# Fitting a minibinder to a bacterial GIY-YIG domain

How does a small helical protein cover an oily surface that also carries a charge? The site on this bacterial GIY-YIG domain-containing protein is built largely from hydrophobic side chains on helices and strands, with glutamate among them. A binder has to match their shapes and shield them from water while accommodating the polar groups.

The target's sequence: MADFAERGVGAKTLLKRYGRTKDFSGCYVLVEKGKPIYVGISRTVFQRLARHVKGTSHFDATLAYRMSESSMNTPMTRAERMADDEFGKLFAGKKKDLATLGVAYVEIETALELHVFEPYCAMMLDTCEWNTFRTH

The starting 70-residue minibinder: SDPRFDYFRDLFRAVGVSPERALAAFALIAFASGDPDPINSPNGDFLIELYGLSRDELRRRYEEAARRVQ

Computed backbone of the complex, before any changes:
Amino acid sequence: MADFAERGVGAKTLLKRYGRTKDFSGCYVLVEKGKPIYVGISRTVFQRLARHVKGTSHFDATLAYRMSESSMNTPMTRAERMADDEFGKLFAGKKKDLATLGVAYVEIETALELHVFEPYCAMMLDTCEWNTFRTH
Amino acid sequence: SDPRFDYFRDLFRAVGVSPERALAAFALIAFASGDPDPINSPNGDFLIELYGLSRDELRRRYEEAARRVQ
Repeated sequence: MADFAERGVGAKTLLKRYGRTKDFSGCYVLVEKGKPIYVGISRTVFQRLARHVKGTSHFDATLAYRMSESSMNTPMTRAERMADDEFGKLFAGKKKDLATLGVAYVEIETALELHVFEPYCAMMLDTCEWNTFRTH
Repeated sequence: SDPRFDYFRDLFRAVGVSPERALAAFALIAFASGDPDPINSPNGDFLIELYGLSRDELRRRYEEAARRVQ
């Protein structure tokens, strides 16, 4: 993940560095000290990984936001959290923590299979602390 | 067996998940978890049953798929 956090380096540069001409659809796993903690899917895996560590919004850096929310034991709305100075420090810190993680991924071209593989991998790797498959 | 595998068996069949892509996901799981013997895991048993594979065939397919995990 550290490469994706490198300032001034975009997904296109990283794709070339990893021997690819374009981004791809796939499934990925974030690994903390040998422990899988999060499974994700994307039609643009390299761009998605970069957003996890560089994103400024809760939409882009979703995992860092949720980790910060969990760490800060104070009830707030999303708008209040994004404006809060203490939350902002936690959020930046969690993005830095994510940049230290290992990552593994595999290319999967079929969108329907990706949607099957996300919960499948999350179940098999036991990543349910951060992989919540919300329903209404 | 684990009822979660029953769920995914039915789901993989309904979607028509190809053996190649199922093995790709299997290899990702094994790599991310650091499983030293994924062929003999419950997940390996699941794929054997689902696709009618021998243990040796699962190993061959896993070895091909593992080269694509990065």

All structures and outcomes here come from computer predictions assessed at the interface, and none is measured. Each step edits the best design so far and is compared with it.

## The binder's first helix and the target's helical face

What happens with Phe8→Leu, in the binder's first helix? The design is predicted to bind about as well as before, and the edit is not kept. Phe8 rests against the target's Pro119, Tyr120 and Met123. Leucine gives up Pro119 but holds the other two, while the binder's Tyr7 moves against Met123. A fairly large aliphatic side chain can apparently stand in for the ring.

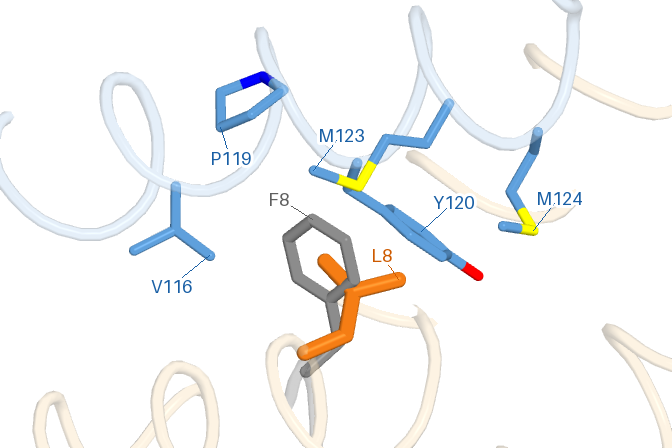
Phe8→Leu beside the target's Pro119, Tyr120 and Met123, with the old side chain gray, the new one orange and target residues blue. Here and below, any dashes link polar atoms that lie close in one sampled model; only those that persist from model to model count as bonds in the text.

How does Arg21→Phe fare, near the start of the second helix? It is predicted to bind worse. Arginine lies along the target's Ile108 and Phe117 and forms a salt bridge with Glu113. Phenylalanine touches all of these, and Thr110 too, but offers the glutamate neither a positive charge nor a hydrogen bond. Covering a carboxylate without a polar partner is a likely cost, and Arg21 stays.

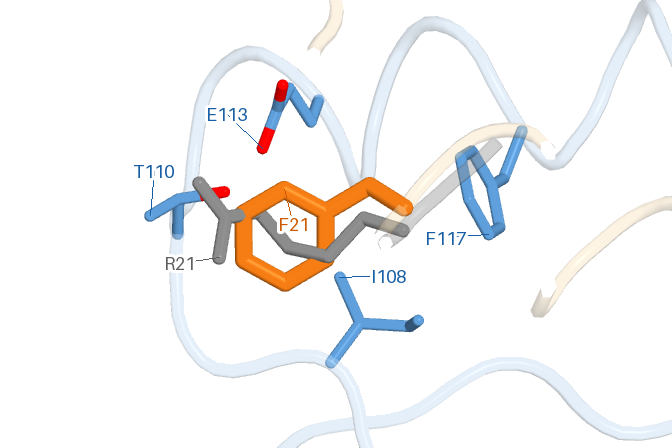
Arg21→Phe with the target's Ile108, Thr110, Glu113 and Phe117.

What about Val15→Leu, at the end of the first helix? Predicted binding is worse, so valine remains. Both side chains meet the target's Leu112 and Val116, and the extra carbon finds no new partner. Nearby, the binder's Arg21 loses touch with Ile108, which suggests that the longer side chain nudges this corner out of place.

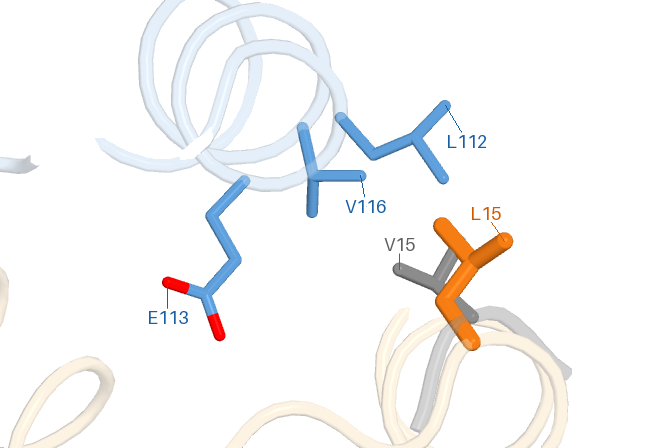
Val15→Leu with the target's Leu112, Glu113 and Val116.

What does Phe12→Ser do, one turn back along that helix? This design is also predicted to bind worse and is set aside. Phe12 nestles among the target's Val116, Phe117 and Tyr120. With serine, the binder cannot be placed reliably, so its new contacts are unknown. A small polar group probably leaves this hydrophobic patch poorly covered.

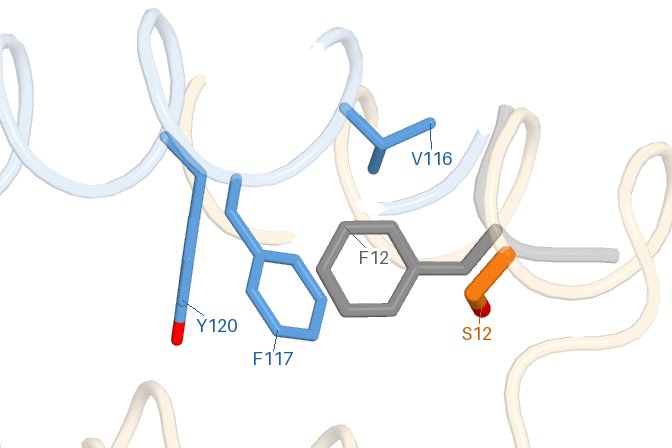
Phe12→Ser with the target's Val116, Phe117 and Tyr120.

And Pro3→Ala, near the binder's amino terminus? It is predicted to bind better, and becomes the best design so far. Neither residue makes a lasting contact with the target, so contacts do not explain the gain. Alanine allows more backbone freedom than proline and might let the start of the helix settle differently.

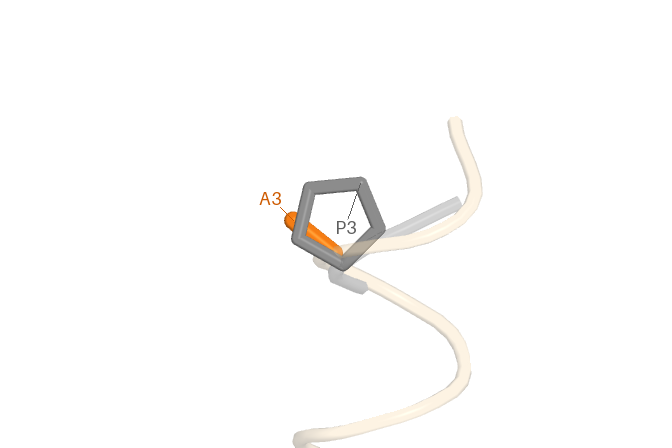
Pro3→Ala, with no target residue near enough to be drawn.

What follows from Phe8→Ile + Phe12→Val + Val17→Asn + Leu28→Met, across the first two helices and their connecting loop? The design is predicted to bind far worse, has no dependable placement and is dropped. Both rings on the target's helical face shrink, and Val17, which lay against the target's Glu113 and Phe117, turns polar. Leu28, seated on the target's strands, changes shape. Any of these could contribute, and the step cannot separate them.

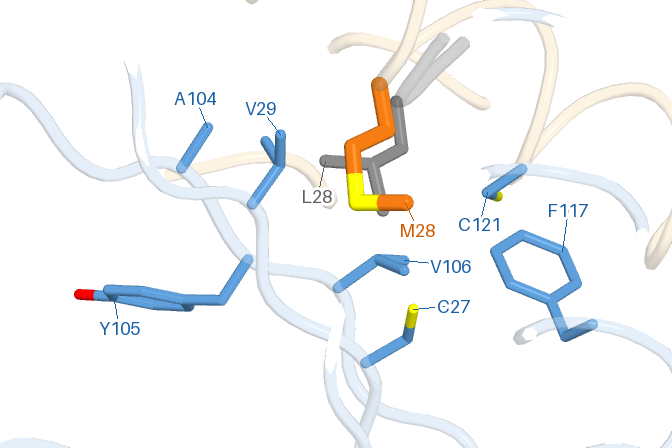
Leu28→Met, one of this step's edits, with the target's Cys27, Val29, Ala104, Tyr105 and Val106.

Where does Phe8→Val lead on its own? The prediction is for worse binding, and Phe8 stays. Valine reaches only the target's Tyr120, giving up Pro119 and Met123, and the binder's Phe46 also slips off Tyr120. Since leucine still touches Met123 and is tolerated, this position seems to need reach more than an aromatic ring.

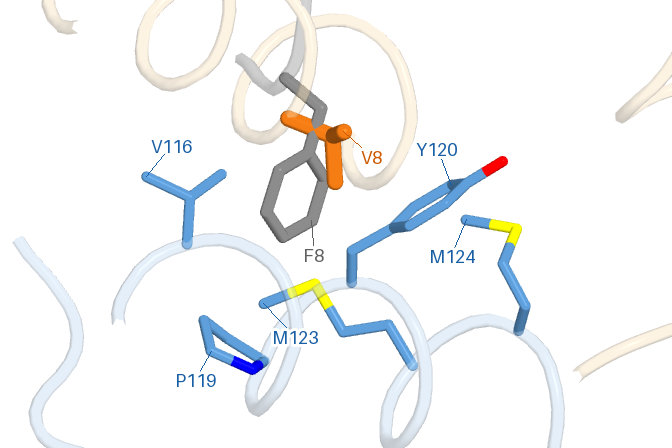
Phe8→Val with the target's Pro119, Tyr120 and Met123.

## The second helix and the target's strands

What is the effect of Ser33→Ile, at the far end of the second helix? It is predicted to bind far worse and is discarded. Serine only grazes the target's Pro36 and Leu125, whereas isoleucine leans on Pro36. That added contact does not account for the loss. Perhaps a bulky, branched side chain fits poorly where the helix ends.

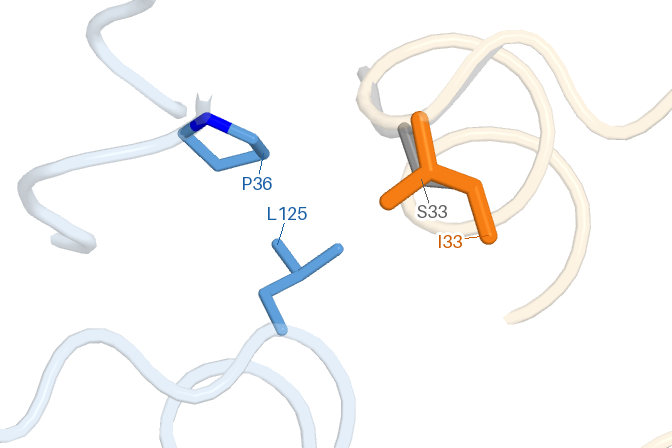
Ser33→Ile with the target's Pro36 and Leu125.

How about the neighboring edit, Ala32→Met? Again the design is predicted to bind far worse, so alanine stays. Its methyl group tucks against the target's Val29 and Leu125. Methionine keeps these and adds Val31 and Ala104, but distant hydrogen bonds disappear, from the binder's Arg21 to Thr110 and from its Gln70 to Tyr105. The larger side chain may lever the binder out of its seat, so touching more residues need not mean fitting better.

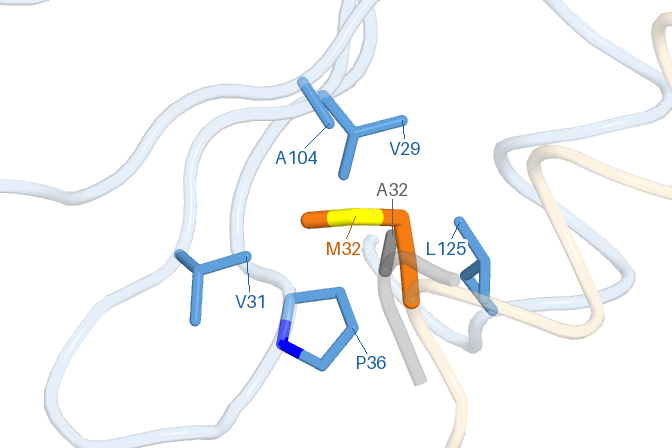
Ala32→Met with the target's Val29, Val31, Ala104 and Leu125.

What comes of Ala24→Leu, earlier in the same helix? This design is predicted to bind better, and the edit is carried forward. Alanine touches the target's Val106, while leucine extends to Ile108, and the binder's Val69 now covers Val106. There appears to be spare room here, where a longer hydrophobic side chain can bury more oily surface.

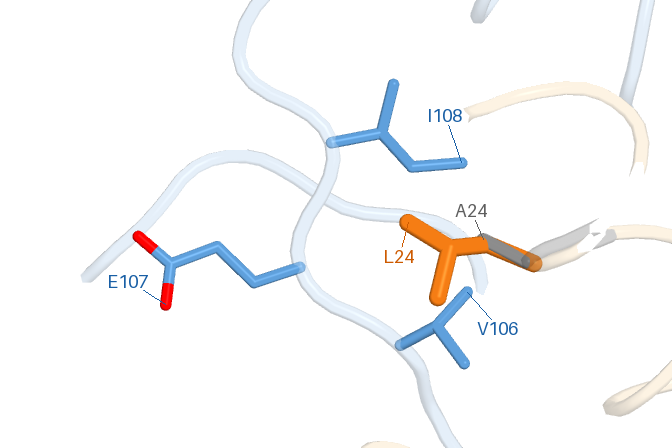
Ala24→Leu with the target's Val106, Glu107 and Ile108.

## Around the central patch and along its rim

What does an added hydroxyl, Phe12→Tyr, do in the first helix? The design is predicted to bind worse, and phenylalanine is retained. Tyrosine meets the same target residues, Val116, Phe117 and Tyr120, but its surroundings shift. The binder's Phe5 and Asn43 move against Tyr120 as Ala25 leaves it, and Val69 comes off Val106. Taken with the serine result, this suggests that the spot suits a large, wholly nonpolar side chain.

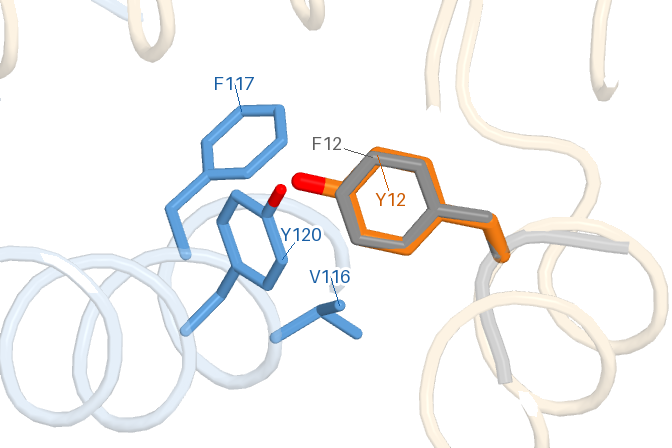
Phe12→Tyr with the target's Val116, Phe117 and Tyr120.

How does Arg67→Lys turn out, in the fourth helix? Predicted binding is essentially unchanged, and the edit is not adopted. Neither side chain stays in contact with the target, and both are long and positively charged, so the interface probably notices little difference.

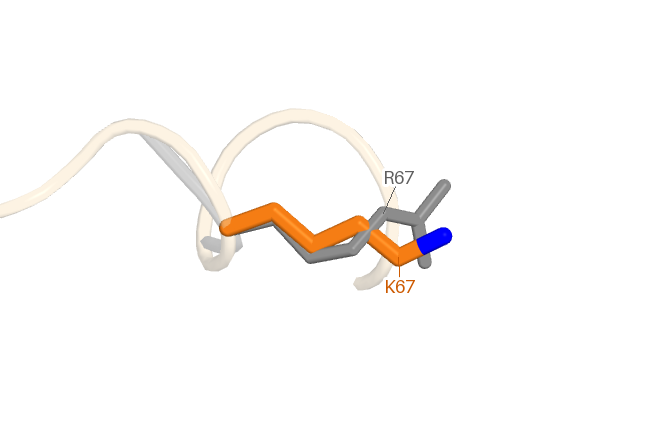
Arg67→Lys, with no target residue close enough to show.

What results from Gly16→Asp + Arg21→Ser + Phe31→Arg + Asn43→Ile, spread from the first loop to the third helix? The combination is predicted to bind better, and all four edits enter the best design so far. Asp16, like the glycine, only brushes the target's Glu113. Ser21 trades the salt bridge with Glu113 for a hydrogen bond and keeps Phe117, while letting go of Ile108 and Thr110. Arg31 has only a glancing contact with Ala104, where phenylalanine had rested. Ile43 loses asparagine's hydrogen bond to Tyr120 but stays against Met124, a natural partner for a hydrophobic side chain.

No single edit can take the credit. Still, the salt bridge is evidently dispensable in this setting, and serine, unlike the phenylalanine tried at position 21, gives Glu113 a polar partner.

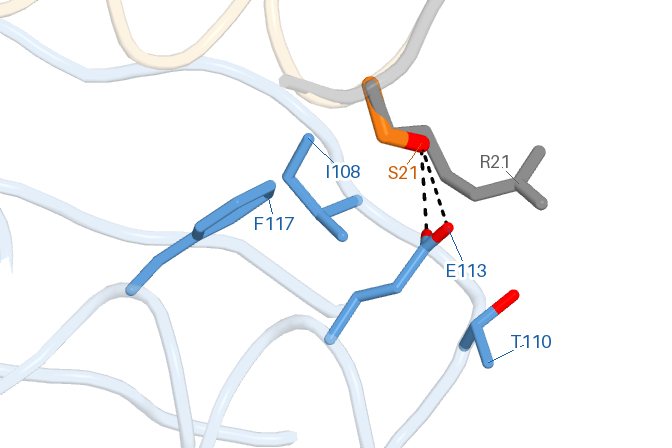
Arg21→Ser, one of this step's edits, with the target's Ile108, Thr110, Glu113 and Phe117.

And Gln70→Tyr, at the binder's carboxyl terminus? It is predicted to bind worse, so glutamine stays. Both residues lie against the target's Tyr105 and form a backbone-to-backbone hydrogen bond with it, which needs no particular side chain. The ring finds no additional partner, and the contacts leave the decline unexplained.

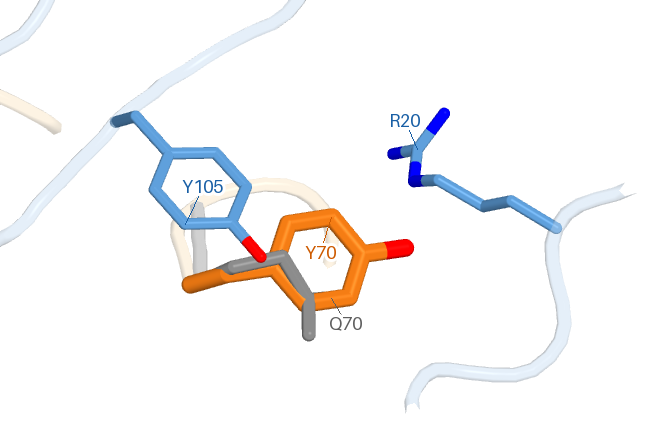
Gln70→Tyr with the target's Arg20 and Tyr105.

What happens with Leu28→Ala, in the middle of the second helix? The design is predicted to bind far worse and is abandoned. Leucine spans the target's Cys27, Val29, Ala104, Tyr105 and Val106, and with alanine the predictions settle on no trustworthy arrangement. A methyl group presumably cannot fill that space. Because this edit stands alone, it is good evidence that Leu28 anchors the binder on the strands.

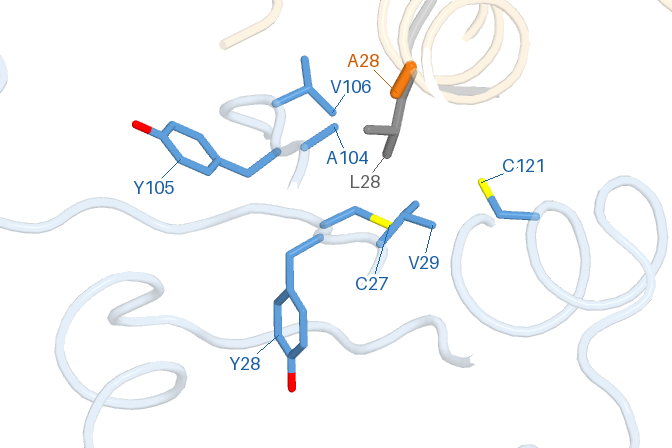
Leu28→Ala with the target's Cys27, Val29, Ala104, Tyr105 and Val106.

How does Phe8→His + Asp16→Glu + Ala22→Gly + Arg31→Val fare? Predicted binding is far worse, the binder's position is uncertain, and none of the edits is kept. Asp16, Ala22 and Arg31 only skim the target's Glu113, Phe117 and Ala104, respectively. Histidine brings polarity to Phe8's hydrophobic spot, and glycine may loosen the second helix. Both are plausible causes, though neither is tested alone.

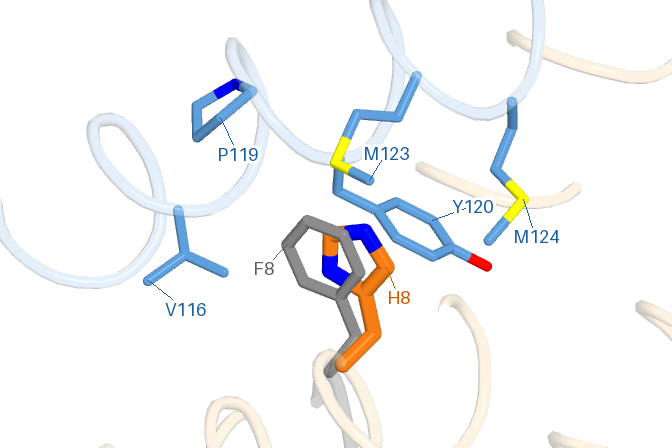
Phe8→His, one of this step's edits, with the target's Pro119, Tyr120 and Met123.

What about Arg4→Gln + Phe12→Met + Ala25→Tyr + Arg31→Val, again in the first two helices? This set is predicted to bind far worse, yields no reliable complex and is not retained. It replaces Arg4, which lies against the target's Met123 and hydrogen-bonds to its backbone, removes the ring at 12 and changes the peripheral residue 31. It also puts a large ring where Ala25 sits close to the target's Phe117 and Tyr120. Crowding there is a reasonable guess, but the effects cannot be told apart.

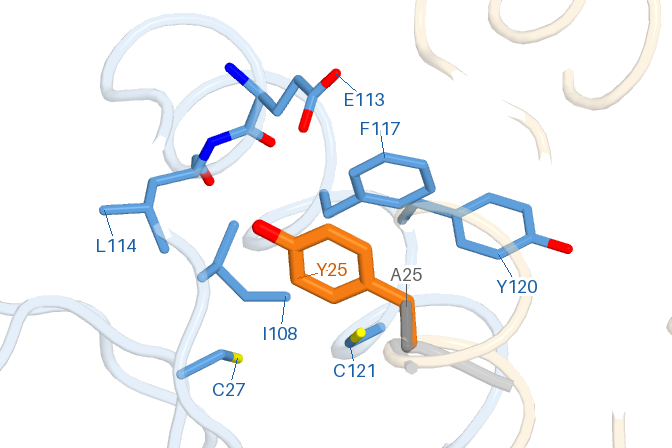
Ala25→Tyr, one of this step's edits, with the target's Glu113, Phe117, Tyr120 and Cys121.

## The interface as a whole

The best design overall carries Pro3→Ala + Gly16→Asp + Arg21→Ser + Ala24→Leu + Phe31→Arg + Asn43→Ile. It is predicted to bind far better than the starting design, and its interface is modelled with confidence.

Its sequence: SDARFDYFRDLFRAVDVSPESALLAFALIARASGDPDPINSPIGDFLIELYGLSRDELRRRYEEAARRVQ

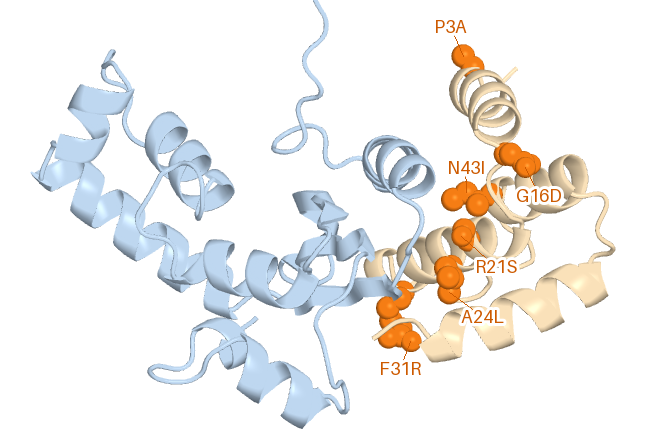
The whole final complex, with the target pale blue, the binder pale orange and side chains that differ from the start as orange spheres.

The predictions favor a hydrophobic core with each side chain sized to its place. On the target's helical face, that means the binder's Phe12 against Val116, Phe117 and Tyr120, phenylalanine or leucine at 8 to reach Met123, and a compact valine at 15. On the strands, they favor Leu28 as the anchor, Leu24 against Val106 and Ile108, and a small alanine at 32. The binder's Ala25 and Ile29 complete the core around Tyr120, though neither is tested alone.

At the rim, the target's Glu113 seems best met by a hydrogen-bond donor at binder position 21, which need not be charged. The predictions also favor alanine over proline at 3 and glutamine over tyrosine at 70, for reasons the contacts do not reveal. They argue against shrinking Leu28, shortening position 8 to valine, putting a hydroxyl at 12, covering Glu113 with a nonpolar ring, and adding bulk at 15, 32 or 33.